# Mutating a minibinder against ribosomal silencing factor RsfS

A tryptophan on a β-strand stood out at the binding site, with acidic residues nearby and more aromatic rings on the surrounding loops and helices. The target was ribosomal silencing factor RsfS from an unclassified Candidatus Omnitrophota organism, and the binder was a helical protein of 70 residues. All structures and binding outcomes were computed rather than measured.

Target sequence: MAAKKKVTLGKTITGKEKALKILSFALGKKAQDPIIIDIRSLSHFCDYFILCSGTSQRHARAIYEEVIKSSKKNKIGIHHCENDSSSSWLLVDYYDIIMHIFTEESREFYGIERLWREAKRIRIPKKVLGNTEFNS

Starting binder sequence: NAMREIQNAFIRAIKSASAEDFEKLGELLKKHGSPEVIESTIKLLERQADDHPPLGPQMRANIERLKKML

Co-folded model of the target and the binder:
Amino acid sequence: MAAKKKVTLGKTITGKEKALKILSFALGKKAQDPIIIDIRSLSHFCDYFILCSGTSQRHARAIYEEVIKSSKKNKIGIHHCENDSSSSWLLVDYYDIIMHIFTEESREFYGIERLWREAKRIRIPKKVLGNTEFNS
Amino acid sequence: NAMREIQNAFIRAIKSASAEDFEKLGELLKKHGSPEVIESTIKLLERQADDHPPLGPQMRANIERLKKML
């Protein structure tokens, strides 16, 4: 029974660094209006929520599929995914982080980021926001 | 673990606003929730109901049933 893990905890990405890397996968598929919310002090659930939007159900699904594919390629463990037929609110659960991918309409409809309006938002560096064509 | 189950049930409850999902959340809170977790979860549910007029009435009814379970 295999070995598992040469991927030791010392090499496992966590926390803000993990959240930013996961977000970068979504931004690679042009996810819109990203935020990262630090919910550690406001609940006992997980540590961070990542929220972003697709411009359509098709775009939201493309973001979702890219995030899962890139997470596997980068050995970032996924606990649970929800991809129901509505495709208006998709979820990828990484244990300490939950990524929420909404259509723009559903994000406004559910408004879940307002639940955490007292929470600190993690600053997203400009290089993560996809400013690569201007990085020379 | 138990907190992950509660978290998943919470998300499903606010997504569906269904009596069934609120009942599942209530059972997990009863079995595993500390008083602090129960209180914070209920406050979050009440805030969502207040912030969400289309589903608010259905959520408030389900929150009251959940409170009676606990």

In the starting model, binder helix 1 lay across target F45, I98 and the tryptophan, W89. Binder helix 3 ran from target H44 to L115, W116 and R117, and the following loop and helix 4 met target F109. Each variant was made from the best design so far, called the parent, and compared with it.

## E36M

Predicted affinity for the E36M variant fell sharply. Binder E36, in helix 3, had rested against target H44, whereas the methionine variant could not be placed reliably on the target. A carboxylate may suit the polar histidine ring better than a hydrophobic chain does, but there were no new contacts to check this against. E36 was kept.

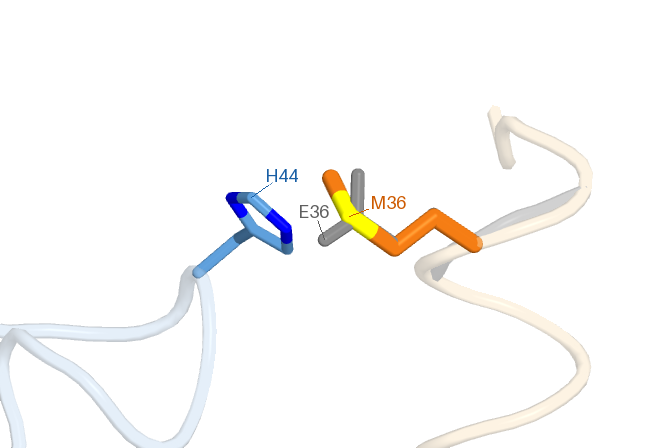
E36M laid onto the parent's pose near target H44, with the old side chain gray, the new one orange and the target residue blue. In every panel, a dashed line is a polar contact in that particular model; the text follows the consensus of the predictions, so the two can differ.

## H52N

The modelled interface for H52N rated better than the parent's. Binder H52, in the loop after helix 3, had hydrogen-bonded to the backbone of target F109 and leaned on F109 and Y110. Asparagine kept the bond and gave up the packing, suggesting that a compact polar group was enough here. This variant became the parent.

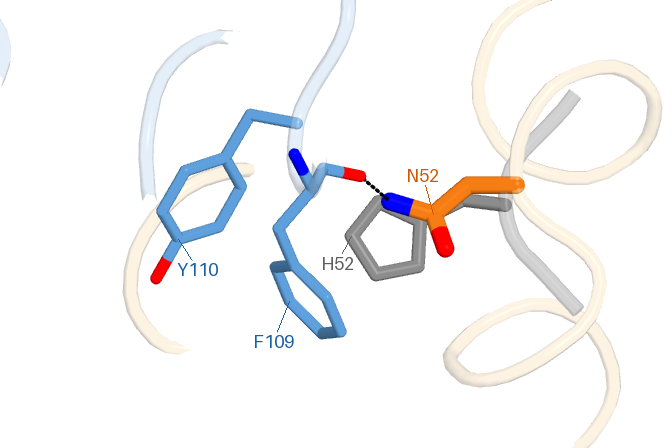
H52N beside target F109 and Y110.

## P54V

Checked in silico, P54V looked like an upgrade. This binder loop position lay against target F109 both before and after. Valine may fit the ring better or relax the backbone constraint of proline, although the unchanged contact did not settle the reason. P54V was carried forward with H52N.

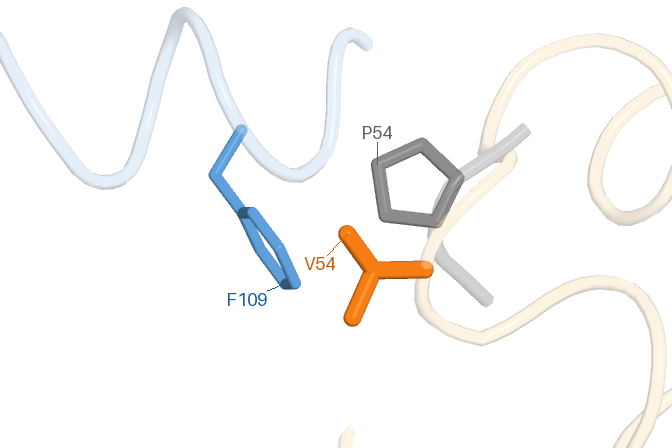
P54V next to target F109.

## R65L

With R65L, the complex was predicted to form about as readily as before. Neither side chain at this helix 4 position made a lasting contact with the target, which probably explains the indifference. Elsewhere, binder R47 and Q48 gained packing against target R117 and L115, respectively, while binder M3 lost target F45. The mutation was not retained.

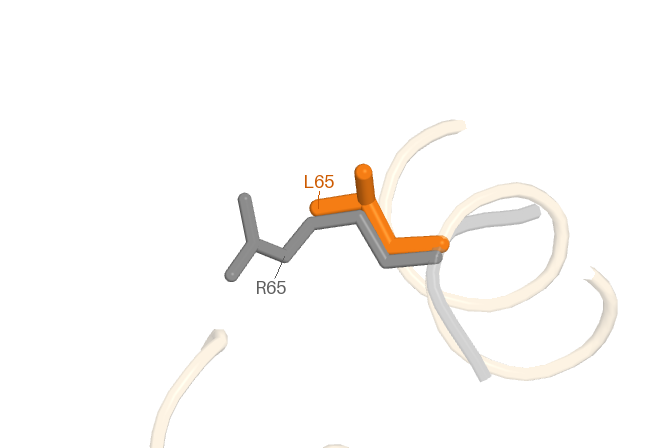
R65L, with no target residue close enough to be drawn.

## R4I and N8R

Under R4I with N8R, the computed interaction was disfavoured. In helix 1, binder R4 had formed a salt bridge with target D93, hydrogen-bonded to the Y95 backbone and packed against Y95. Isoleucine kept only the packing. Binder N8 had just grazed target H80, D93 and I98, whereas R8 took over the D93 bridge, hydrogen-bonded to H79 and lay against H80.

Moving the positive charge one helical turn therefore gave new contacts without a net benefit. Neither mutation could be blamed alone, and both were dropped.

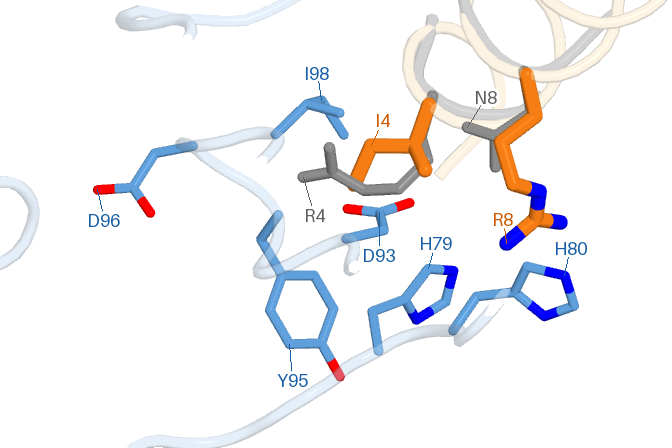
R4I and N8R among target H79, H80, D93, Y95 and I98.

## R47V and V54W

Predicted affinity went down for R47V with V54W. Binder R47, in helix 3, had made a salt bridge with target E118 and a hydrogen bond to the L115 backbone. Valine can make neither and retained only the packing against L115. In the binder loop, W54 touched target F109 as valine had. Lost polar contacts were a plausible cause, but the bulk of tryptophan could also have contributed. The parent stayed.

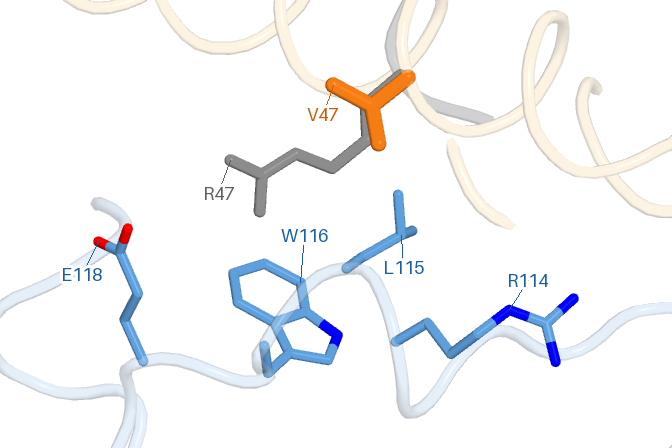
R47V near target R114, L115, W116 and E118.

## E36Q and Q48L

The modelled interface for E36Q with Q48L rated far below the parent's. Both binder positions lie in helix 3. Residue 36 only brushed target H44, whether glutamate or glutamine. Q48 had hydrogen-bonded to the backbone of target Y110, and leucine exchanged that for packing against L115. Binder Q7 also lost its bond to the target C46 backbone.

The missing backbone bonds may have mattered, though the lost charge at position 36 could not be excluded. Neither mutation was kept.

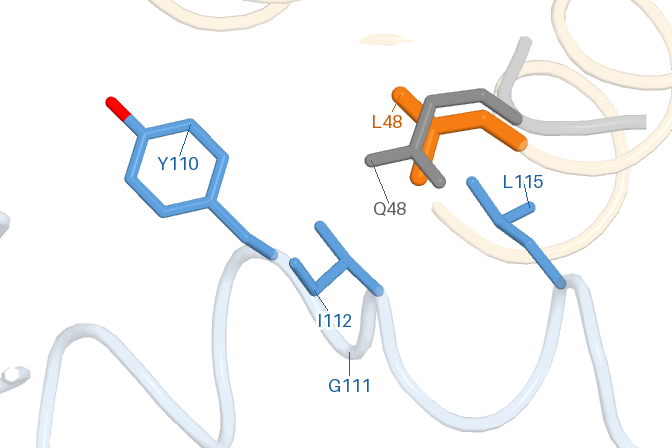
Q48L beside target Y110, G111, I112 and L115.

## S40T

In silico, S40T looked like a wash. Binder S40, in helix 3, had made glancing contact with target H44, and threonine, with its extra methyl group, settled against S43. Binder R47 gained packing with target R117 while binder M3 lost target F45. These small exchanges apparently added little, and serine stayed.

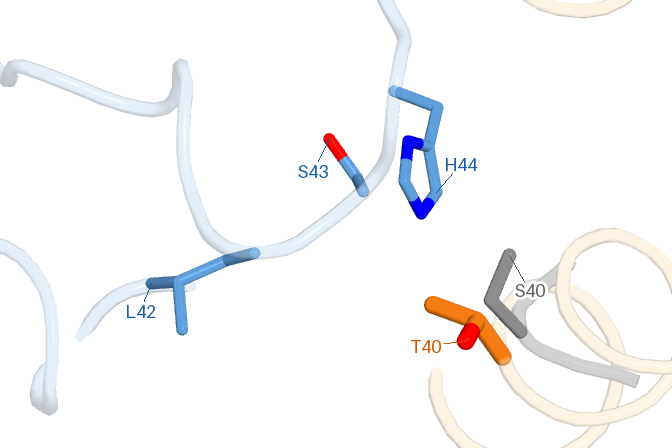
S40T near target L42, S43 and H44.

## D51V

With D51V, the complex was expected to form much less readily. Binder D51, at the end of helix 3, only skimmed target R114 and R117 in the parent, and valine was similarly marginal against Y110 and R114. Such light contacts did not explain so large a loss. D51 had bridged both arginines in the starting model, however, so attraction to this positive patch may have been important. D51 was retained.

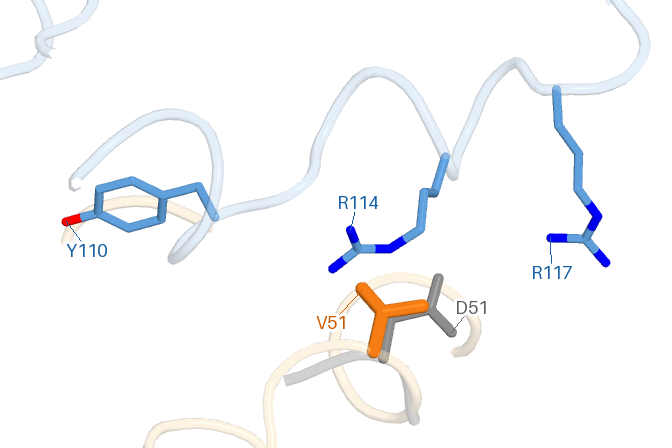
D51V with target Y110, R114 and R117.

## Q48Y

Under Q48Y, interaction with the target was predicted to be disfavoured. Like leucine before it, tyrosine at this helix 3 position packed against target L115 and lost the hydrogen bond to the Y110 backbone. Binder K15 and M3 also lost contacts with target Y110 and F45, respectively, while binder R47 gained packing with target R117. Glutamine's amide seemed to suit this backbone site better than added hydrophobic surface did. The parent was unchanged.

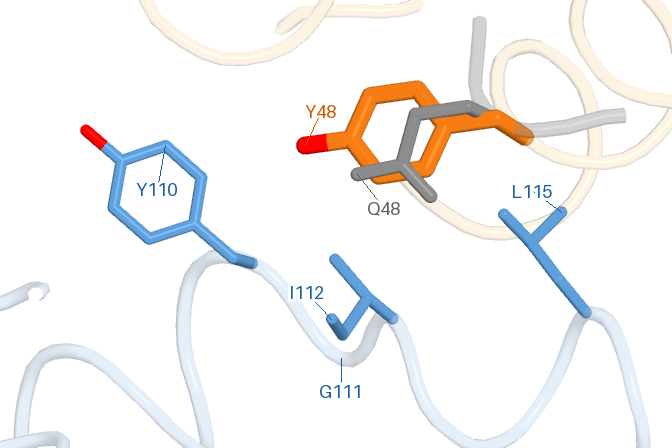
Q48Y beside target Y110, G111, I112 and L115.

## L55V

Predicted affinity for the L55V variant dropped. Binder L55, in helix 4, had nestled against target F109 and Y110, but valine scarcely reached F109. Being one carbon shorter, it probably left the aromatic pair less well covered. New packing between binder R47 and target R117 did not make up the difference, and leucine stayed.

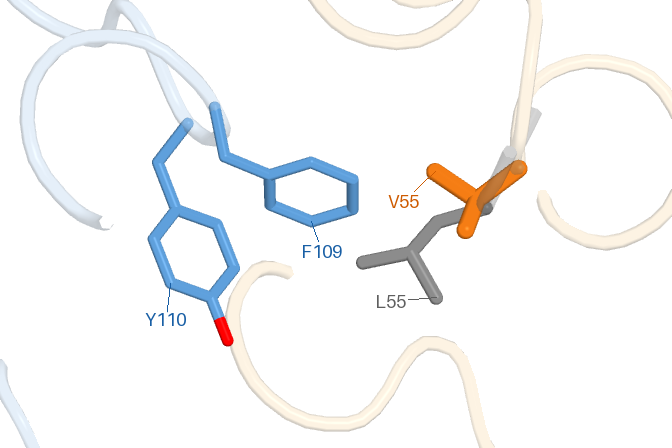
L55V next to target F109 and Y110.

## R4Y and R47Q

The computed interface for R4Y with R47Q rated worse than the parent's. In binder helix 1, Y4 lay against target H79 and D93, replacing arginine's D93 salt bridge and Y95 contacts. In helix 3, Q47 lost the bridge to target E118 and the bond to the L115 backbone, and hardly touched L115 at all. This was consistent with a useful role for R47, though again it had not been mutated alone. The pair was discarded.

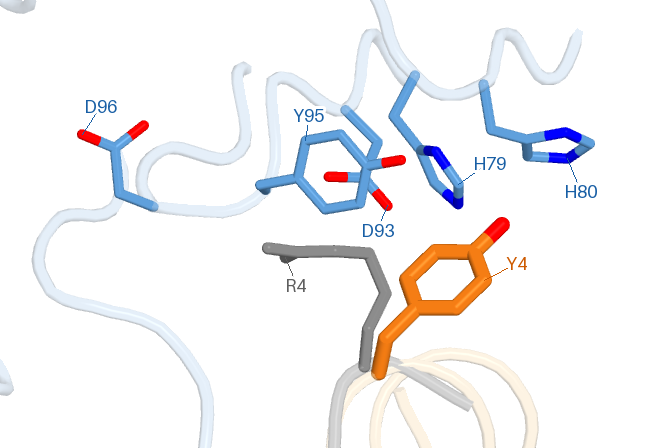
R4Y among target H79, H80, D93 and Y95.

## R4V and L44E

Checked in silico, R4V with L44E looked like a major downgrade, and the binder adopted a different pose. Binder L44, in helix 3, had packed against target W116, whereas glutamate formed a salt bridge with R114. In helix 1, V4 met target L91 and I98 in place of D93 and Y95. Putting a charge where leucine had covered a tryptophan may have driven the rearrangement, but the two effects were not separated. Neither mutation was carried forward.

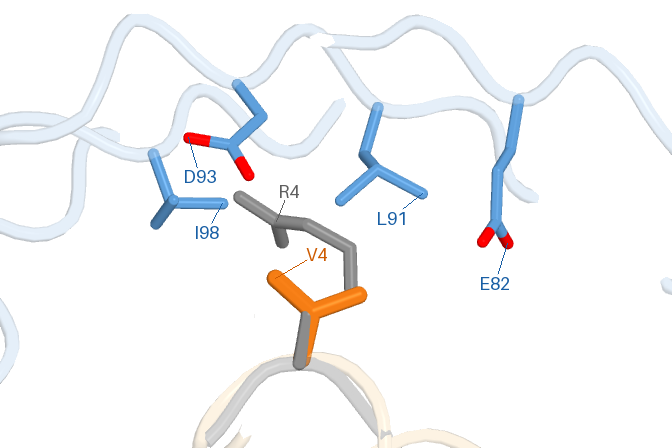
R4V near target E82, L91, D93 and I98, with the parent laid onto the variant's pose.

## R12H and K15N

With R12H and K15N, the complex was predicted to form far less readily, and no dependable pose emerged. In the parent's helix 1, R12 and K15 had formed salt bridges with target E82 and D84, respectively. K15 had also packed against target W89, hydrogen-bonded to its backbone, and bonded through its own backbone to target Y110. Two shorter, largely neutral side chains probably matched this acidic patch poorly. Both basic residues were kept.

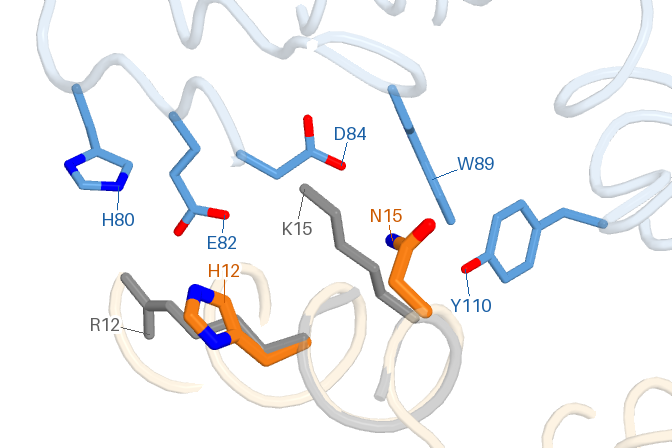
R12H and K15N laid onto the parent's pose near target H80, E82, D84, W89 and Y110.

## K15G

Under K15G, the modelled interaction was strongly disfavoured. Glycine lost the salt bridge to target D84 and kept only faint contact with W89 and Y110, while binder Q7 lost its bond to the target C46 backbone. This showed that position 15 mattered on its own. Lysine probably supplied both a polar tip and a long aliphatic stem for the tryptophan, and glycine may also have loosened helix 1. The parent stood.

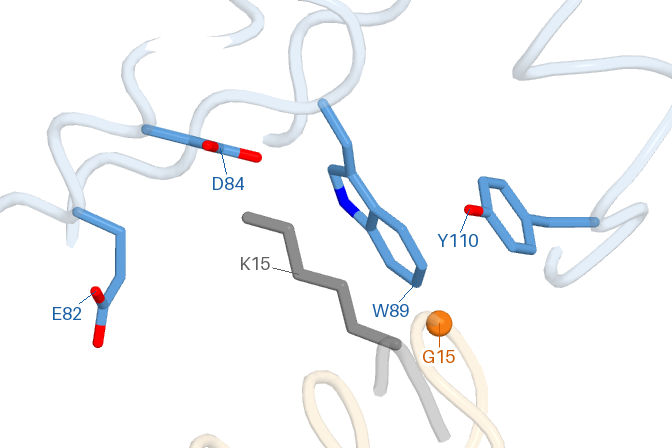
K15G with target E82, D84, W89 and Y110.

## F10Y

Predicted affinity for the F10Y variant fell steeply. Binder F10, in helix 1, had sat against target F45 and L115, and the tyrosine variant gave no trustworthy pose. The added hydroxyl may have been crowded or left without a partner in these hydrophobic surroundings, though no contacts were available to confirm it. F10 stayed.

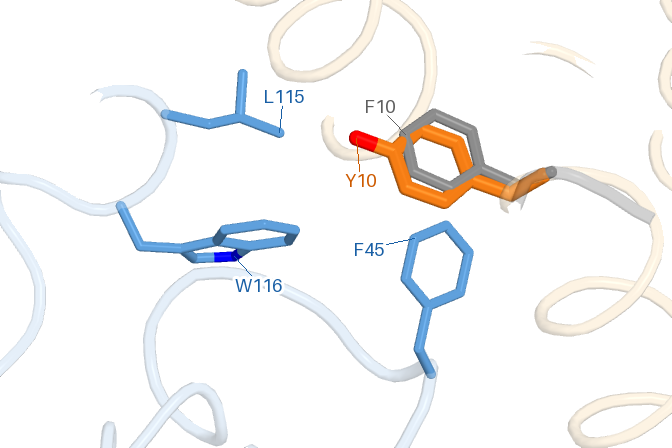
F10Y laid onto the parent's pose near target F45, L115 and W116.

## R4D and N8L

The modelled interface for R4D with N8L rated better than the parent's. In binder helix 1, L8 packed against target H80, L91 and D93, where asparagine had made only light contact. D4 still rested on target Y95 and gained a hydrogen bond to H79, but it lost the Y95 backbone bond and placed a like charge near D93, formerly a salt-bridge partner. Binder R47 gained packing with target R117, and binder M3 lost target F45.

The D93 bridge was evidently dispensable in this setting. Leucine's packing, the H79 bond or both may have outweighed the repulsion, but neither mutation was tested alone. Both were kept.

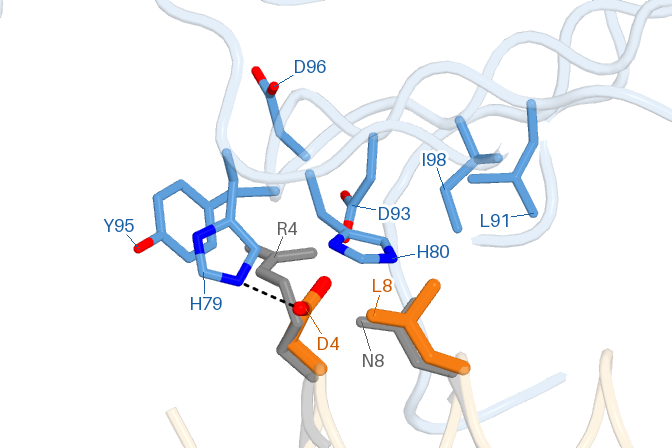
R4D and N8L among target H79, H80, L91, D93 and Y95.

## The design with R4D, N8L, H52N and P54V

The best design carried these four mutations. It was predicted to bind far better than the starting design, and its interface was modelled with confidence.

Final binder sequence: NAMDEIQLAFIRAIKSASAEDFEKLGELLKKHGSPEVIESTIKLLERQADDNPVLGPQMRANIERLKKML

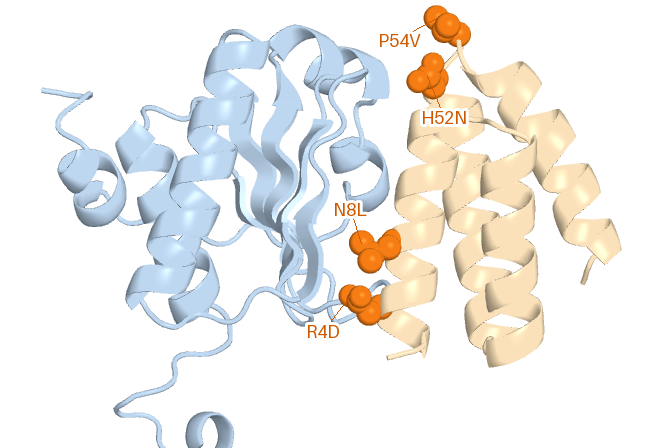
The whole final complex, with the target pale blue, the binder pale orange and the side chains changed by R4D, N8L, H52N and P54V as orange spheres.

## What the predictions favoured against RsfS

Along binder helix 1, the predictions favoured phenylalanine at position 10 against target F45 and L115, and lysine at 15 against W89. Binder I11 and I14 also covered W89, and Q7 bonded to the target C46 backbone, though these three were never mutated. Binder R12 paired with target E82, and the combination of D4 and L8 suited the surface around target H79, H80 and L91.

Along helix 3, the preferred pattern was glutamate at 36 by target H44, leucine at 44 on W116, arginine at 47 for E118 and the L115 backbone, glutamine at 48 for the Y110 backbone, and aspartate at 51 near R114 and R117. Beyond that helix, target F109 was best served by a small polar N52 with aliphatic V54 and L55. Evidence for binder positions 4, 8, 12, 44 and 47 came only from paired mutations and was less certain.

The models argued against adding a hydroxyl at binder position 10, removing the side chain at 15, shortening 55, or replacing the polar groups at 36, 48 and 51 with more hydrophobic ones. The mutations at 40 and 65 made little difference. Overall, the predictions favoured well-fitted nonpolar side chains on the target's aromatic rings, with polar groups kept where they met its backbone or its charged patches around E82 and R117.